# Reading a minibinder interface on a ring-hydroxylating ferredoxin subunit

The starting design is an 86-residue helical minibinder that rests mainly on the loops of its target, a nitrite reductase/ring-hydroxylating ferredoxin subunit from Actinomycetes.

Target sequence: MATHVVGTVDELPPGSVRVVPVGRYGIVVYNVDGQFHALNNYCPHMGAPICLGRITGVATGDAPGQKGWTRDGEVVECPWHGWKFLITDGKSLTKPVQRIRTYAVEVRDGQVILEVAGNSEKGGAA

Starting binder: DELERLLKEFIRKIERMEEREKIEIVIKVFKKFNVSEKDREKFMQFIRYVLSTKDESEKRIILNFLKDKKRMFKLFKAFMRELLLQ

Backbone model:
């Protein structure tokens, strides 16, 4: 198990994106409305860098005549093919069986700390 | 090691350049290599990130993506060489 200091909470305001240099492609850390989440930086589709993806939401109203917007700031869109993933748990909204690996992030004494240990069941808010 | 030297010089140079100067060089490279619209778009995503971030480790991560994408890496090397000729 290893921990990595990502930065201070003040350095990572809501909507911020920070890439932590763990492994070759990194782990990307997001602040979603004051809660920190971490995703593997490698898109499972074609290996696009997730950190370059747009942070966006989900259009509602798939039925004709209905339009709305939800989960603003909770979705990252893969930059190459537009696959959408929930930042909070890594689940694909485009291909539901696909998931980006998540990692635990904690806030201690004003510092954002990424934990890199076992791969399963990681993910969550600080 | 030649790549590492180019990267070090490149990083130092881009810190002193205006954004317009960098973009002009990218456009020159796109024309020289007859780069498709799709590849221009991908390359611009990488380059904007590399040029805008101050964090060296974040820069290095994106550069690793570039190194592993054959066409993107060819363009990046051309961009570095063209930029260093300025």
């Amino acid at each position: 198990m290893a921990t990595h200091v990502v930065g201070t909470v003040d350095e990572l305001p809501p909507g911020s994106v920070r890439v932590v240099p763990v492994g070759r492609y990194g782990i990307v850390v997001y602040n979603v409305d004051g809660q920190f989440h971490a995703l593997n930086n490698y898109c499972p589709h074609m290996g696009a860098p997730i950190c370059l993806g747009r942070i966006t939401g989900v259009a509602t109203g798939d039925a004709p005549g209905q339009k709305g917007w939800t989960r603003d700031g909770e979705v990252v869109e893969c930059p190459w093919h537009g696959w959408k993933f929930l930042i909070t748990d890594g689940k694909s909204l485009t291909k539901p069986v696909q998931r980006i690996r998540t990692y635990a992030v904690e806030v201690r004494d004003g510092q954002v700390i990424l934990e890199v240990a076992g791969n399963s069941e990681k993910g969550g808010a600080a | 090691d030649e790549l590492e030297r180019l990267l070090k010089e490149f990083i130092r140079k881009i810190e002193r350049m205006e954004e317009r100067e960098k973009i002009e060089i990218v456009i020159k490279v796109f024309k020289k290599f007859n780069v498709s619209e799709k590849d221009r778009e991908k390359f611009m995503q990488f380059i904007r990130y590399v040029l805008s971030t101050k964090d060296e480790s974040e820069k290095r991560i994106i550069l690793n993506f570039l190194k592993d994408k054959k066409r993107m890496f060819k363009l990046f090397k051309a961009f570095m060489r063209e930029l260093l000729l300025q």

The binder's helix 3 lies against the target's Pro49, Leu52 and Trp80. Helix 4 runs from the target's Val19 and Pro21 across Arg24, Tyr25 and Gly26 to Asn41, Tyr42 and Pro49. Just beyond it, the binder's loop residue Lys69 meets the target's Trp80.

All structures and binding effects here are computed predictions, and none has been measured. Each mutant is built on, and compared with, the best design so far, called the baseline. Substitutions always refer to the binder.

## 1. Q45L/I61V

The binder's Gln45, in helix 3, hydrogen-bonds to the target's Trp80. Ile61, in helix 4, rests on the target's Val19, Pro21, Tyr25 and Gly26.

The pair is predicted to be beneficial and becomes the baseline. Leu45 gives up the hydrogen bond and only grazes the target's Leu52 and Pro79, while the smaller Val61 keeps its predecessor's partners except Val19. The binder shifts: its Asp68 trades a salt bridge with the target's Arg24 for a hydrogen bond to Tyr42, and its Lys70 reaches the target's Met46. This reseating may help, but neither substitution can be credited alone.

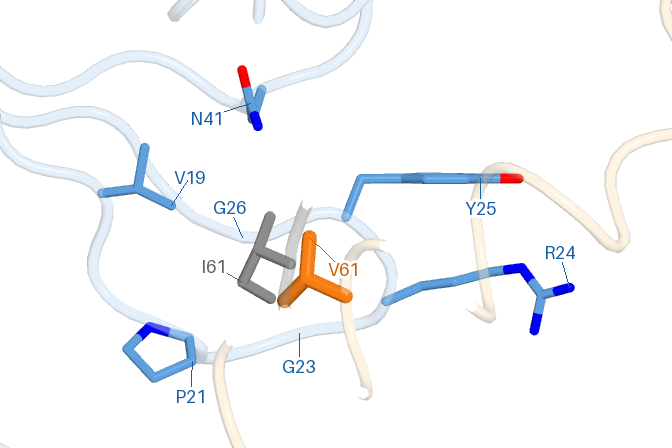
I61V is shown with the old side chain in gray, the new one in orange and target residues, including Val19, Pro21, Tyr25 and Gly26, in blue. Here and below, any dashes link polar atoms that lie close in one sampled model; the text counts only contacts that most of the models share.

## 2. F65H

Phe65, in the binder's helix 4, sits against the target's Tyr25, Asn41 and Pro49.

This mutant underperforms in silico. His65 keeps those neighbors and adds a hydrogen bond to the backbone of Asn41, and the pose moves. A smaller, polar ring probably costs more to strip of water than that bond repays.

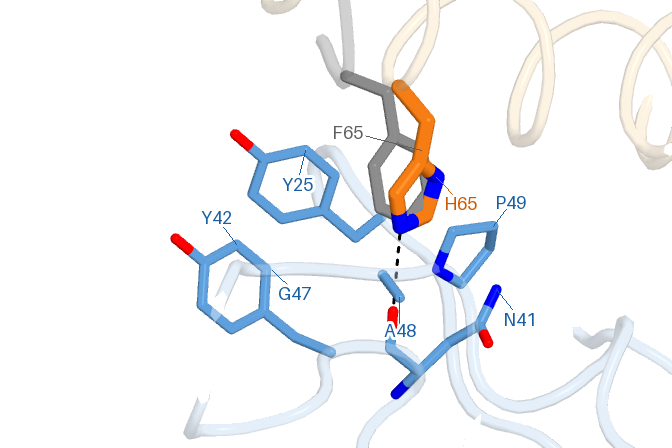
F65H is shown among the target's Tyr25, Asn41, Tyr42 and Pro49.

## 3. K42L

The binder's Lys42, in helix 3, leans on the target's Trp80.

Leucine here is predicted to be deleterious. It still touches Trp80, but the pose shifts and the binder's Tyr49 leaves the target's Pro49 and Cys51. Lysine's long, flexible, charged side chain may suit the tryptophan ring better than a branched hydrocarbon does.

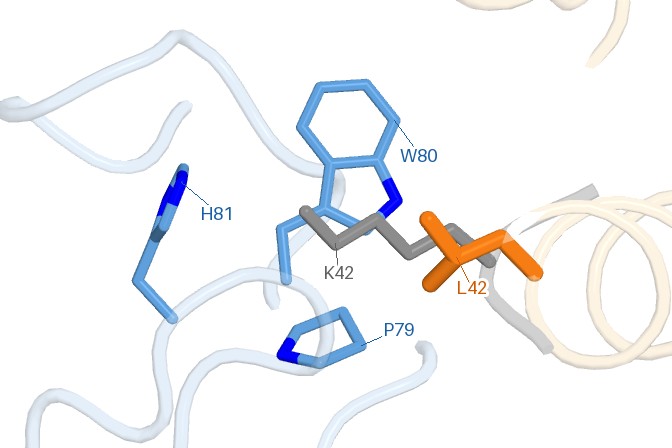
K42L is shown beside the target's Pro79, Trp80 and His81.

## 4. D68Y

Asp68, in the binder's helix 4, hydrogen-bonds to the target's Tyr25 and Tyr42.

The mutant underperforms by a wide margin in silico. No reliable bound arrangement emerges, so its contacts cannot be read. Plausibly, a bulky, neutral ring cannot replace a compact carboxylate among these tyrosines and the nearby Arg24.

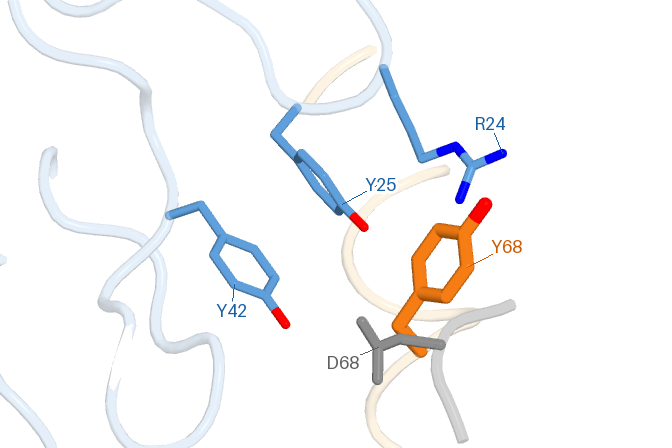
D68Y is shown with the target's Arg24, Tyr25 and Tyr42.

## 5. F46M/K70E

The binder's Phe46, in helix 3, contacts the target's Pro49. Its Lys70, in helix 5, touches the target's Met46.

Together the substitutions outperform the baseline in silico and are carried forward. The binder's new Met46 spans the target's Pro49, Leu52 and Trp80, while Glu70 makes no lasting contact. The binder's Ile62 also settles against Pro49 and Leu52, and Val61 reaches the target's Val19. Flexible methionine may follow this nonpolar surface better than a rigid ring, although the charge reversal at position 70 could also contribute.

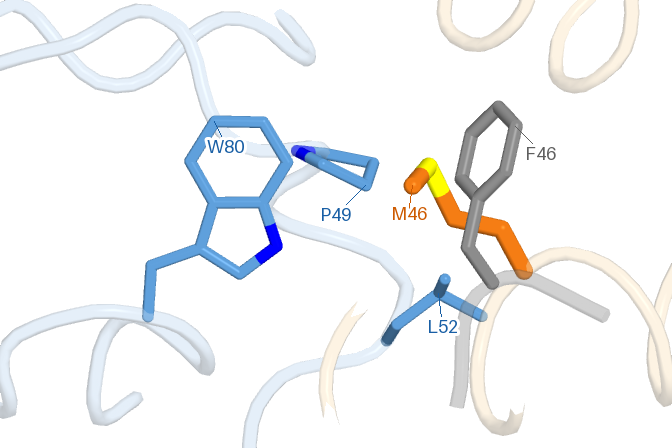
F46M is shown against the target's Pro49, Leu52 and Trp80.

## 6. E41R/F65H

The binder's Glu41, in helix 3, has no persistent target partner. Phe65 now nestles among the target's Tyr25, Asn41, Tyr42, Ala48 and Pro49.

The combination is predicted to be deleterious. Arg41 finds no partner either. His65 hydrogen-bonds to the backbone of the target's Asn41 and Gly47 but retains close packing only with Tyr25 and Pro49. The binder's Lys69 also loses its hydrogen bonds to the target's Tyr42 and Met46 backbone, so the visible changes center on the histidine.

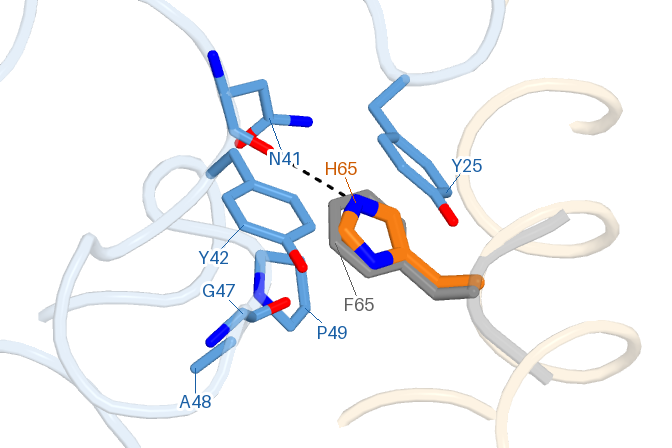
F65H, from E41R/F65H, is shown near the target's Tyr25, Asn41, Gly47 and Pro49.

## 7. R12K/F65H

Arg12, in the binder's helix 1, makes no steady contact with the target, whereas Phe65 occupies the pocket between the target's Tyr25 and Pro49.

In silico, this pair underperforms. Lys12 preserves the charge and likewise stays out of the interface. His65 forms the same backbone bonds as in mutant 6, and Lys69 loses the same ones, making histidine the likelier cause.

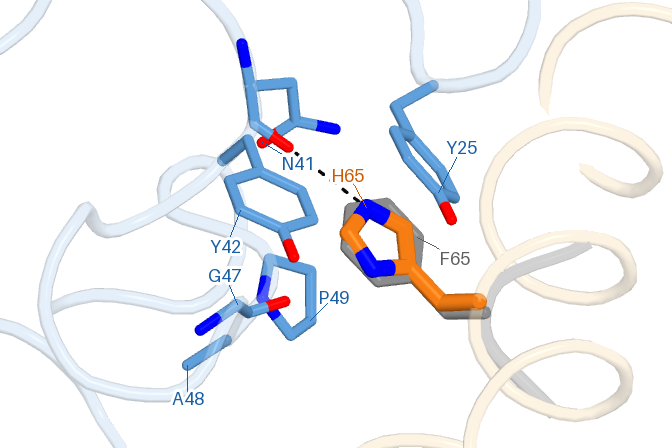
F65H, from R12K/F65H, is shown near the target's Tyr25, Asn41, Tyr42 and Gly47.

## 8. F65H

Here the only residue replaced is the binder's Phe65, with its contacts to the target's Tyr25, Asn41, Tyr42, Ala48 and Pro49.

The lone substitution is predicted to be deleterious. It reproduces the thinner packing and lost Lys69 bonds of mutants 6 and 7, so histidine is enough to cause both. New hydrogen bonds need not pay off when they displace existing interactions.

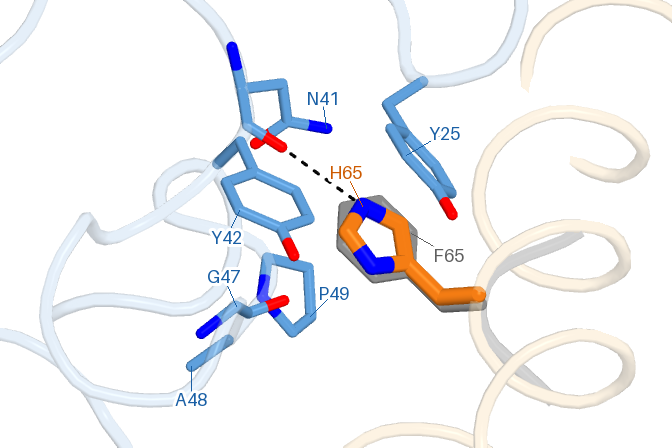
F65H is shown with the target's Tyr25, Asn41, Tyr42, Gly47, Ala48 and Pro49.

## 9. F65H/K69S

Both the pocket residue Phe65 and the loop residue Lys69 change. The lysine hydrogen-bonds to the target's Tyr42 and Met46 backbone and lies along Gly47 and Trp80.

The predicted effect is strongly deleterious. His65 makes its backbone bonds, but Ser69 has no stable hold on the target. Because the drop exceeds that of F65H alone, lysine appears to matter even beside histidine. Serine is probably too short to reach its partners.

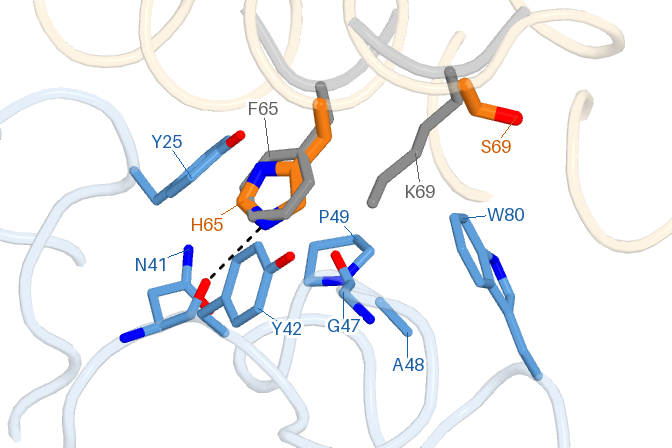
F65H/K69S is shown with the target's Tyr25, Tyr42, Gly47, Pro49 and Trp80.

## 10. F65I

Isoleucine, nonpolar but branched, replaces the binder's Phe65 in the pocket lined by the target's Tyr25, Asn41, Tyr42, Ala48 and Pro49.

The result underperforms in silico. Ile65 reaches only Tyr25 and Pro49, and the binder's Lys69 loses its bond to the target's Tyr42. Hydrophobicity alone seems insufficient, and the breadth of the phenyl ring probably matters too.

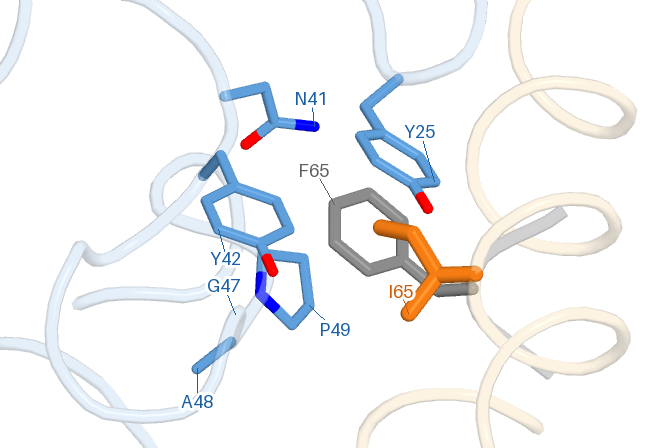
F65I is shown among the target's Tyr25, Asn41, Tyr42, Ala48 and Pro49.

## 11. K67V

Lys67, in the binder's helix 4, only brushes the target's Arg24.

Valine is predicted to be beneficial and joins the baseline. It touches Arg24 just as lightly, so the contacts do not explain the gain. One possibility is that removing a positive charge eases repulsion from the arginine.

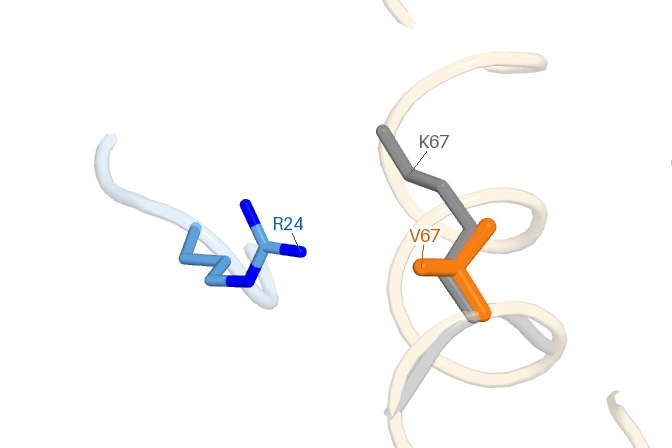
K67V is shown next to the target's Arg24.

## 12. K42L/F65M

The binder's Lys42 rests on the target's Trp80, and Phe65 fills its pocket beside the target's Tyr25.

This double mutant underperforms the new baseline in silico. Leu42 spreads across the target's Ala48, Pro49, Pro79 and Trp80, and Met65 keeps all of phenylalanine's partners. However, the binder's Met46 leaves Trp80, and its Lys69 loses the bond to the target's Tyr42. These losses may outweigh the additions, but methionine's own effect at position 65 cannot be separated out.

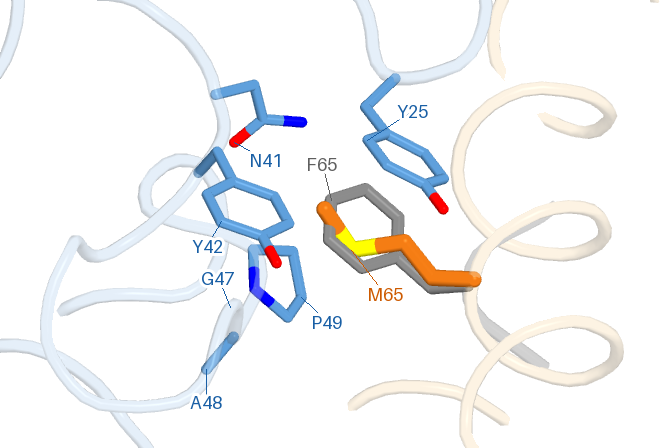
F65M, from K42L/F65M, is shown among the target's Tyr25, Asn41, Tyr42 and Pro49.

## 13. K42L/F65H

The same binder residues change: Lys42 on the target's Trp80, and Phe65 between the target's Tyr25 and Pro49.

A deleterious effect is predicted. Leu42 touches the target's Pro49, Pro79 and Trp80, while His65 again exchanges packing for backbone bonds. The binder's Lys38 and Asp39 reach the target's His81 and Trp80, respectively, but this apparently fails to offset the binder's Met46 leaving Trp80 and the changes around the pocket.

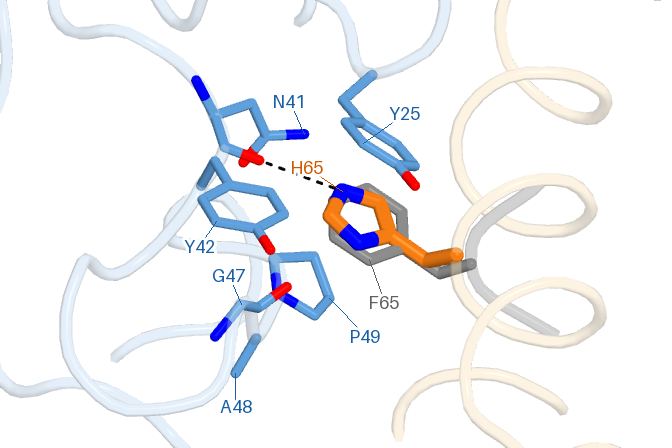
F65H, from K42L/F65H, is shown near the target's Tyr25, Asn41, Gly47 and Pro49.

## 14. K38P/K42L

Both positions lie in the binder's helix 3. Lys38 has no regular target contact, while Lys42 meets the target's Trp80.

The mutant underperforms in silico. Pro38 skims the target's Trp80 and His81, Leu42 adds Pro49 and Pro79, and the binder's Met46 again loses Trp80. Proline can strain a helix, but there is no need to invoke that here, since leucine alone was unfavorable in mutant 3.

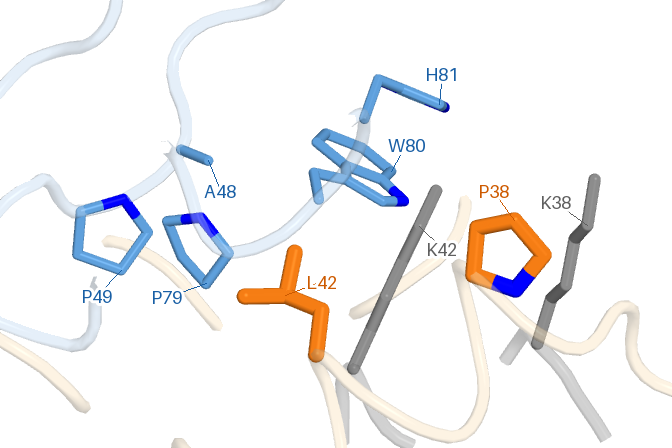
K38P/K42L is shown beside the target's Pro49, Pro79, Trp80 and His81.

## 15. F65H/K69N

The binder's Phe65 occupies the pocket, and Lys69 links the target's Tyr42, Met46, Gly47 and Trp80.

Replacing both is predicted to be deleterious. His65 keeps much of the packing except with the target's Tyr42, but Asn69 makes only glancing contact with Trp80. Like serine, asparagine seems to lack lysine's reach, although histidine could account for the outcome by itself.

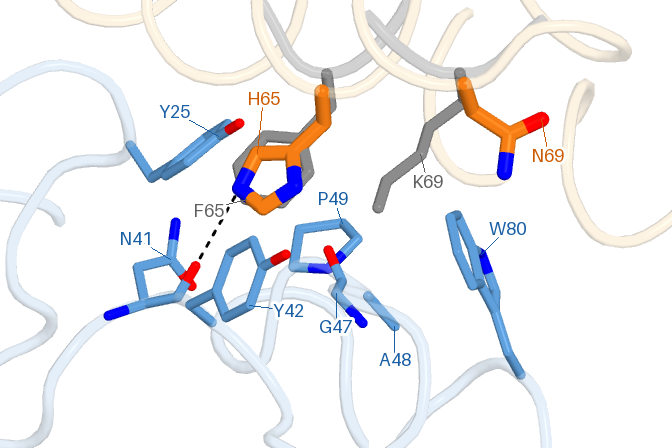
F65H/K69N is shown with the target's Tyr25, Asn41, Tyr42, Gly47 and Trp80.

## 16. K42L

The binder's Lys42, which contacts the target's Trp80, is replaced alone on the current baseline.

In silico, the leucine mutant underperforms. Leu42 touches the target's Pro49, Pro79 and Trp80, yet the binder's Met46 and Lys69 both lose Trp80. With mutant 3, this suggests that leucine unsettles other contacts more than its own packing can repay.

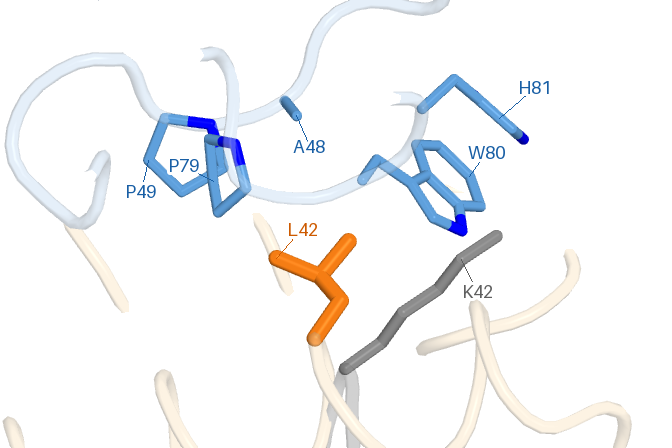
K42L is shown against the target's Pro49, Pro79 and Trp80.

## 17. F65H

With Val67 in place, histidine alone replaces the binder's Phe65 among the target's Tyr25, Asn41, Tyr42, Ala48 and Pro49.

The substitution is predicted to be deleterious. His65 bonds to the backbone of Asn41 and Gly47 but packs less widely. The binder's Lys69 gains a bond to the target's Gly47 backbone while losing those to Tyr42 and Met46. The pocket still appears to prefer a broad, nonpolar ring.

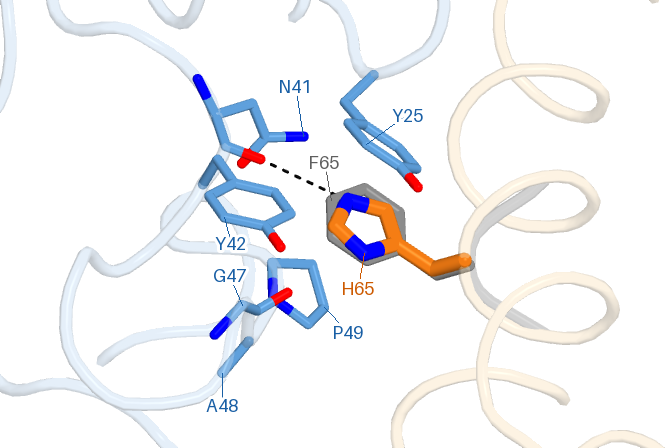
F65H is shown with the target's Tyr25, Asn41, Tyr42, Gly47 and Pro49.

## The final design and what the target wants

The best design is mutant 11, carrying Q45L/F46M/I61V/K67V/K70E. It far outperforms the starting design in silico, and its interface is predicted with confidence.

Final binder: DELERLLKEFIRKIERMEEREKIEIVIKVFKKFNVSEKDREKFMLMIRYVLSTKDESEKRVILNFLVDKERMFKLFKAFMRELLLQ

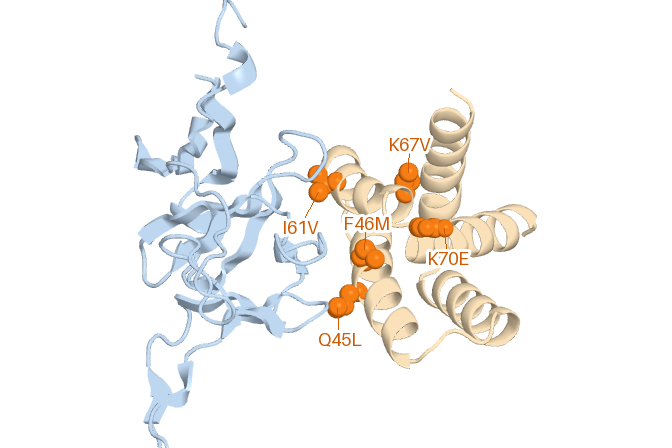
The whole final complex is shown with the target in pale blue, the binder in pale orange and side chains that differ from the start as orange spheres.

The predictions favor an interface built around the binder's Phe65, a broad nonpolar ring among the target's Tyr25, Asn41, Tyr42, Ala48 and Pro49. Beside it, they favor a compact acid at binder position 68, which in the final design forms a salt bridge with the target's Arg24 and a hydrogen bond to Tyr25. Long lysines suit binder positions 42 and 69: both lie on the target's Trp80, and Lys69 also bonds to the target's Tyr42 and Met46 backbone.

Nonpolar side chains extend this core. The binder's Met46 covers the target's Pro49, Leu52 and Trp80, and its Val61 covers Val19, Pro21, Tyr25 and Gly26, though each arrived with another substitution. At binder position 67, near the target's Arg24, valine is favored over lysine.

The predictions argue against histidine or isoleucine at binder position 65, tyrosine at 68, leucine at 42 and, at least alongside His65, serine at 69. They also warn against judging a substitution by its own new contacts without checking what its neighbors lose.